# Side-chain changes in a minibinder against a packaged DNA stabilization protein

The surface covered by the binder is a largely nonpolar patch of β-strands, bordered by loops and a helix, on a packaged DNA stabilization protein from Enterobacteriaceae. The sequence shown may be a single domain of that protein.

Target: QYRAESQPDGIIGIGTWRLFIVCFGSSTIEYFSLTGATTVGAALYVAQPSLMVQKGIAGSYCKTPFADSYAFISNPATGAPSVYIIGSGQVSPIASGSIEKILRSYTADELADGVMESLRFDAHELLIIHLPRHVLVYDASSSANGPQWC

Starting design, a 93-residue minibinder: DDDDDDDFRRLFKRIILRVFDRLLKGNKRKQEQEIEIKNGNFGLILRILIEDGIAIISIEPIRERDDDEEEYDSLVKSMLEKFIEVLREVLSQ

The predicted pose of the binder on its target:
């Protein structure tokens, strides 16, 4: 019947970070770097396994550049959904219990319709998450003292 | 109806500025607010919670009759989209 219109689930979104291409999948997030190859037929980009994240995203717009990296909503198909920031090859959760409770109140299809964006306002970097019945705003400056210790 | 869009945008702008004033001051105290929005034949409740650097904003229908309302889901989505439009306008200044 319809099956020819289905998108393959492997890659849900694509972004860039510094000199990497970032592929956001349903179960993993992978980083690809330029190889520097000049040989005909050589791959232009190569995966960086040491940077791979063993979490996927909930939908195509459930990621955004944030805090000099990326923030994303994790795929509910592989565990309880939450919000994470990627840094230094690891993910850090930023969702409180209240945020996680809200995310759990949505179906996977509803979360896939979510949209994340980041904006700078005054001296603050804000993460904004648009869900079918909620708008969530996170102020990155609330963790400013934390990064100074890392 | 004819000026309802401008009225909602002005209300949303005022709400957003107040929320951001509270959120960005770094106050860790929990703050909750409900704002009733009426426009002709429908009503909505805008719920705002601010805690620990997070603002949560939700829109819920006010139902005078205890009936199901798929049309209210569309209305809530439309109003959240307008809220987000105003939010972007405020933040881009």
């Amino acid at each position: 019947q319809y099956r020819a219109e289905s998108q393959p689930d492997g890659i849900i979104g694509i972004g860039t970070w510094r000199l990497f291409i970032v592929c956001f999948g349903s179960s993993t997030i992978e980083y690809f770097s330029l190889t520097g190859a000049t040989t005909v037929g050589a791959a232009l980009y190569v995966a960086q396994p040491s940077l791979m994240v063993q979490k996927g995203i909930a939908g195509s717009y459930c990621k955004t550049p944030f805090a000099d990296s990326y923030a994303f909503i994790s795929n509910p198909a592989t565990g309880a959904p939450s919000v994470y920031i990627i840094g230094s090859g690891q993910v850090s959760p930023i969702a409180s219990g209240s945020i996680e409770k809200i995310l759990r109140s949505y179906t996977a299809d509803e979360l896939a319709d979510g949209v994340m964006e980041s904006l700078r306002f005054d001296a603050h970097e804000l993460l904004i998450i648009h869900l079918p019945r909620h708008v969530l705003v996170y102020d990155a400056s609330s963790s400013a003292n934390g990064p100074q210790w890392c | 109806d004819d000026d309802d869009d401008d009225d909602f945008r002005r209300l949303f702008k005022r709400i957003i500025l107040r929320v951001f004033d509270r959120l960005l001051k770094g106050n860790k105290r929990k703050q909750e607010q409900e704002i009733e929005i009426k426009n002709g034949n429908f009503g909505l409740i805008l719920r705002i919670l601010i805690e620990d650097g997070i603002a949560i904003i939700s829109i819920e229908p006010i139902r005078e009759r205890d009936d199901d309302e798929e049309e209210y889901d569309s209305l809530v989505k439309s109003m959240l989209e307008k809220f987000i439009e105003v939010l972007r306008e405020v933040l881009s200044q």

The binder's third strand pairs with the target strand carrying V135, V137 and D139. Its first helix lies against target F121 and L126, while its second runs from target R133 toward L119. All structures and outcomes here are computed, with changes in binding reflecting how a structure prediction model rates each variant's interface.

## Round 1: L24V

L24V decreases predicted affinity relative to the starting design. Binder L24, in the first helix, rests against target F121, H124 and D139, but with valine the model cannot place the binder reliably. Valine is shorter and less suited to a helix, so it may fail to reach these partners.

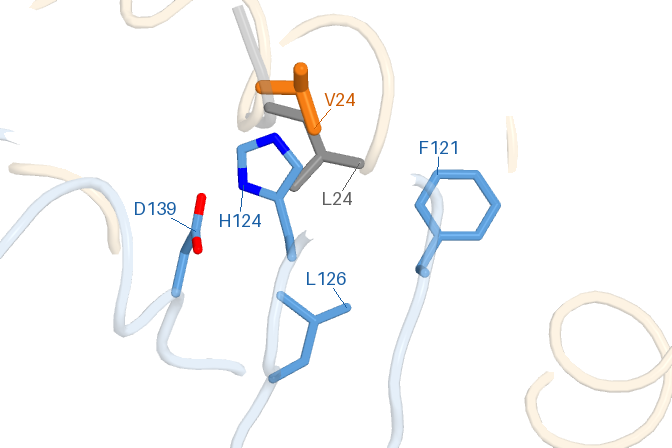
L24V beside target F121, H124, L126 and D139, with the old side chain gray, the new one orange and target residues blue. The close-ups each come from a single predicted structure, whose polar contacts are dashed; the text counts only contacts that most of the models share.

## Round 2: F83Y

With F83Y, the design is less likely to bind, by the model. Binder F83, in the second helix, only grazes target V135, and the tyrosine variant has no dependable placement. That light contact explains little, though the added hydroxyl may be costly in nonpolar surroundings.

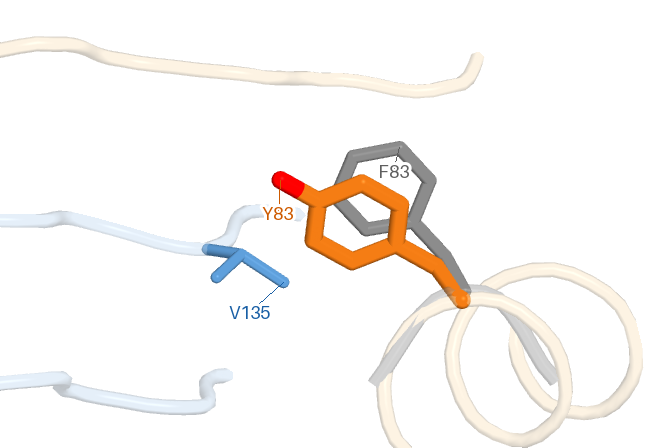
F83Y with target V135.

## Round 3: I56L

Predicted affinity falls with I56L. From the third strand, binder I56 nestles against target I99, I102 and L136; with leucine, the binding mode becomes uncertain. Since the two residues are isomers, shape probably matters, as may the preference of β-branched isoleucine for strands.

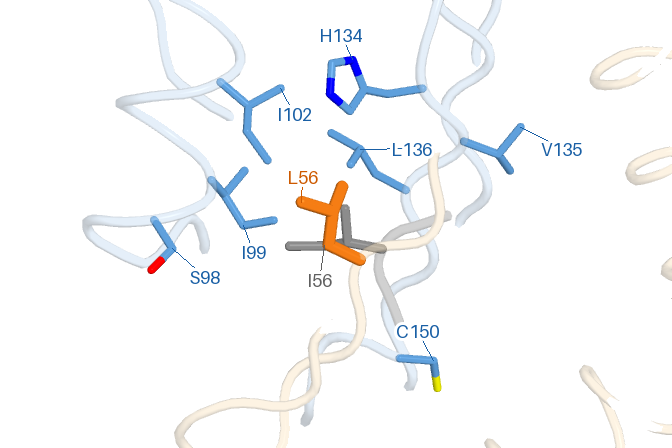
I56L among target residues including I99, I102 and L136.

## Round 4: L91W

L91W makes binding less likely, according to the model. Binder L91, near the end of the second helix, sits against target L119, F121 and L126. Tryptophan yields no convincing complex, plausibly because its rigid indole is too large for this hydrophobic site.

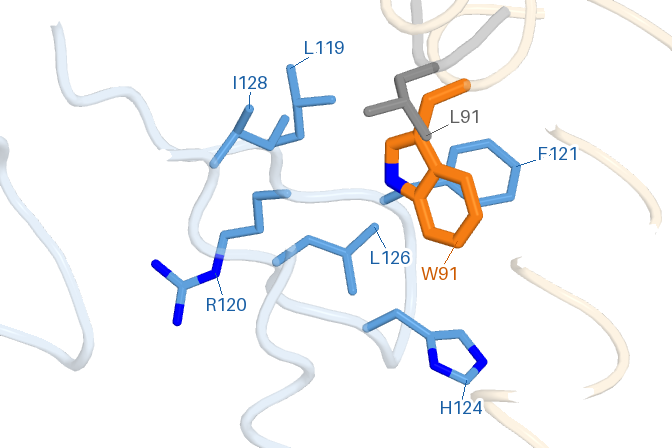
L91W near target L119, F121, L126 and I128.

## Round 5: G53I

G53I also lowers predicted affinity. Binder G53, in the loop entering the third strand, forms a backbone hydrogen bond with target D139, whereas the isoleucine variant cannot be positioned with confidence. Glycine permits backbone angles that branched residues resist, and the loop may need this freedom.

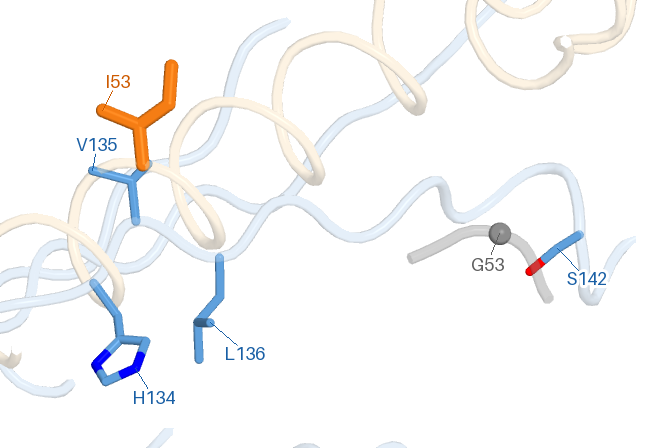
G53I laid onto the earlier design's pose, with target H134, V135, L136 and S142.

## Round 6: L80M

L80M increases predicted affinity greatly. Leucine at this position in the binder's second helix leans on target R133; methionine keeps that contact and also reaches H134. Its longer, flexible side chain probably follows the surface more closely. The variant becomes the best design so far, and M80 is carried forward.

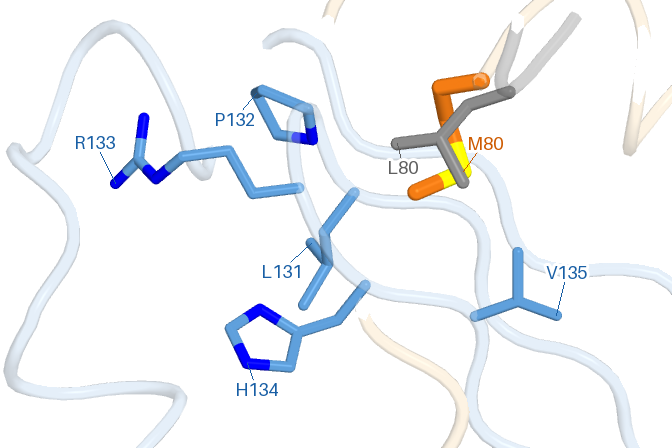
L80M against the target segment L131 to V135, including R133 and H134.

## Round 7: I57E

Adding I57E to the L80M design makes it far less likely to bind, by the model. Binder I57 hydrogen-bonds through its backbone to target V135, and with glutamate no reliable arrangement emerges. Glutamate has the same backbone groups, so the likely problem is a charge in nonpolar surroundings or a less stable strand.

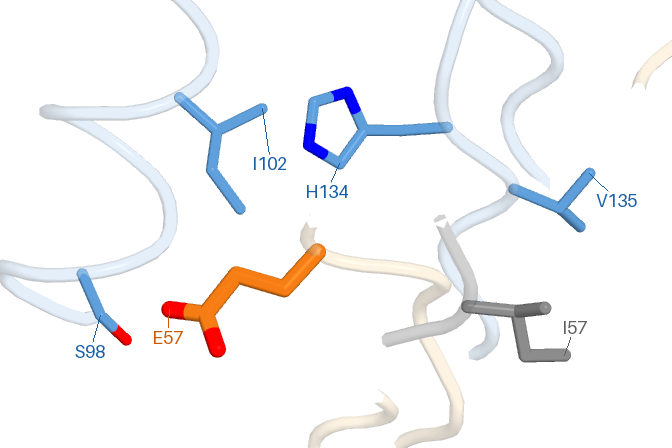
I57E laid onto the earlier design's pose, with target S98, I102, H134 and V135.

## Round 8: G26L

Predicted affinity drops sharply with G26L. Binder G26, in the loop after the first helix, has no persistent contact with the target. Leucine brushes target S142, and elsewhere binder L87 gains contact with target I128. These contacts do not explain the loss, which might instead reflect strain in the loop.

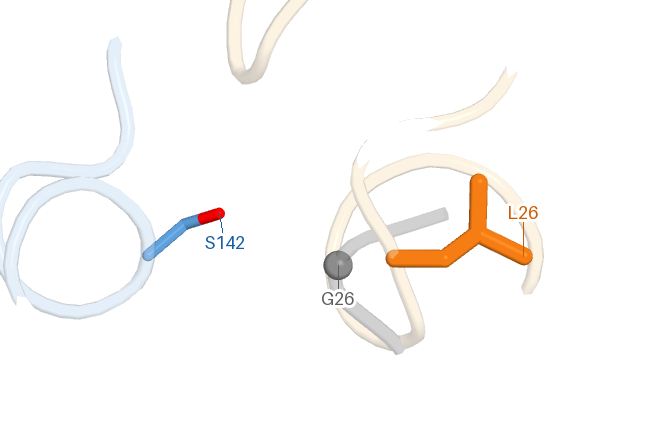
G26L with target S142.

## Round 9: I57D

I57D produces a large decrease in predicted affinity. Where isoleucine supports backbone pairing with target V135, aspartate leaves the binder without a trustworthy placement. Acidic side chains of both lengths thus fare badly, suggesting that the position needs hydrophobic character, strand preference or both.

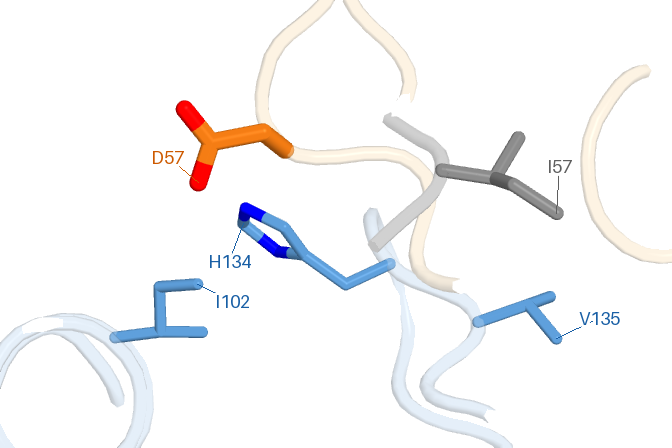
I57D laid onto the earlier design's pose, with target I102, H134 and V135.

## Round 10: I59M

With I59M, the model considers the design more likely to bind. Both residues at this third-strand position make a backbone hydrogen bond to target R133, while binder F20 loses its contact with target F121. The contacts leave the gain unexplained. M59 joins M80 in the best design so far.

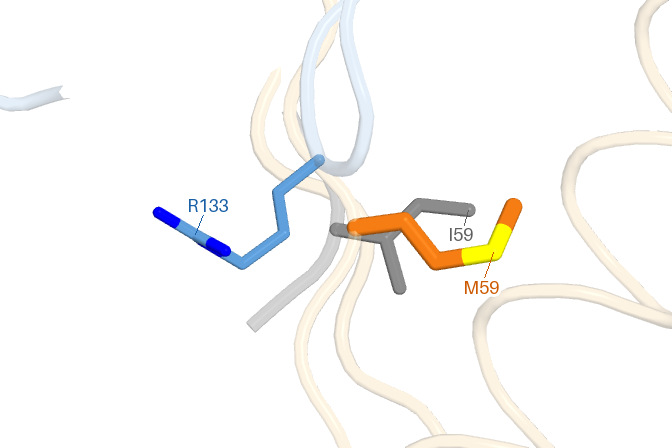
I59M beside target R133.

## Round 11: D52G

D52G leaves predicted affinity essentially unchanged from the double methionine design. Binder D52, in the loop before the third strand, just skims target S142, and glycine makes no lasting contact. The aspartate appears to contribute little, and the mutation is not kept.

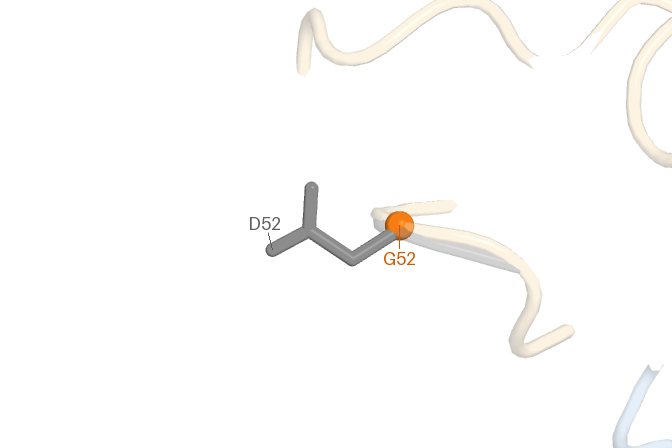
D52G, with no target residue close enough to be drawn.

## Round 12: F20S

The F20S variant is much less likely to bind, by the model. Binder F20, in the first helix, covers target L126 and V137; serine loses these contacts and only grazes F121. A small polar side chain presumably leaves a gap over this hydrophobic surface.

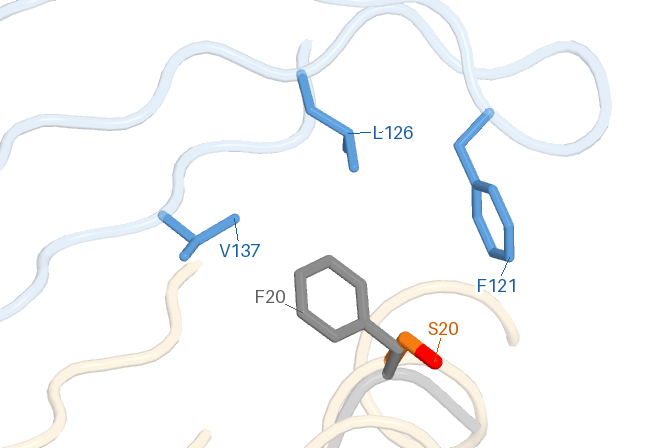
F20S facing target F121, L126 and V137.

## Round 13: R88Y

Predicted affinity stays about level with R88Y. Binder R88, in the second helix, forms a salt bridge with target E117. Tyrosine instead hydrogen-bonds to E117 and lies against it and target L119, I128 and H130. The added packing may simply offset the lost charge pair, and R88 is retained.

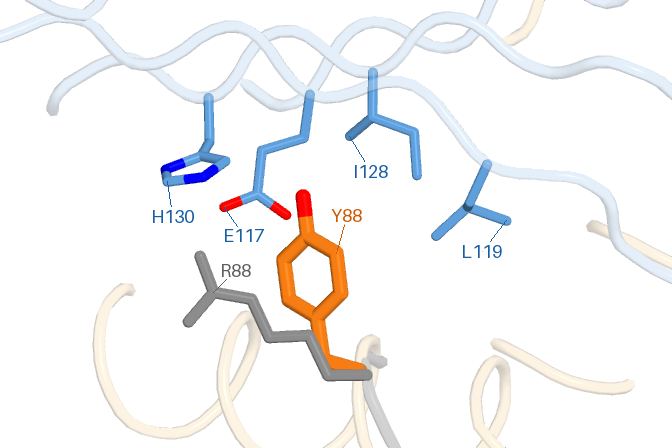
R88Y with target E117, L119, I128 and H130.

## Round 14: G53V

G53V decreases predicted affinity steeply. The binder glycine's backbone bond to target D139 gives way to an uncertain binding mode. As with isoleucine, a β-branched side chain probably crowds or distorts the entry to the pairing strand.

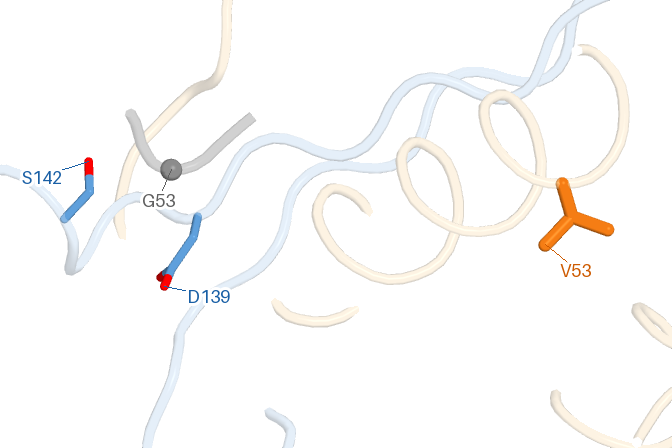
G53V laid onto the earlier design's pose, with target D139 and S142.

## Round 15: L24N

L24N makes binding far less likely in the model. Binder L24 now contacts target F121 and H124, and the asparagine variant has no well-defined placement. Asparagine is close to leucine in size but polar, while valine is nonpolar but shorter. Together they suggest a need for both reach and hydrophobicity, although both are also poorer helix formers.

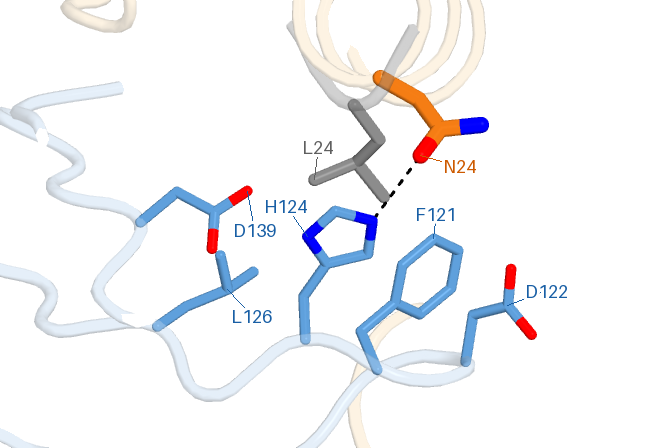
L24N near target F121, D122, H124, L126 and D139.

## What the target asks of a binder

The best design overall combines L80M and I59M, with a confidently modelled interface and much higher predicted affinity than the start.

Final design: DDDDDDDFRRLFKRIILRVFDRLLKGNKRKQEQEIEIKNGNFGLILRILIEDGIAIISMEPIRERDDDEEEYDSLVKSMMEKFIEVLREVLSQ

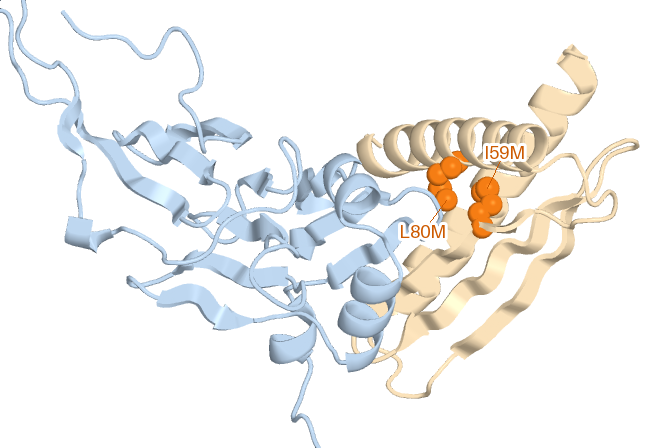
The final complex, with the target pale blue, the binder pale orange and side chains that differ from the start as orange spheres.

The predictions favor a binder that pairs its backbone with the target's, joining binder G53, A55, I57 and M59 to target D139, V137, V135 and R133, respectively. Along this stretch they prefer glycine to β-branched residues at 53, isoleucine to leucine at 56, isoleucine to acidic residues at 57, and methionine to isoleucine at 59.

Around the strand, they favor well-fitted hydrophobic side chains: binder F20 over target L126 and V137, L24 against F121 and H124, F83 on V135, and L91 against L119 and F121. Methionine at binder position 80, reaching target R133 and H134, brings the largest predicted gain. Binder position 88 accepts arginine or tyrosine opposite target E117, and 52 accepts aspartate or glycine.

The model argues against smaller or polar replacements at binder positions 20 and 24, a hydroxyl on F83, tryptophan at 91, and leucine in place of the loop glycine at 26.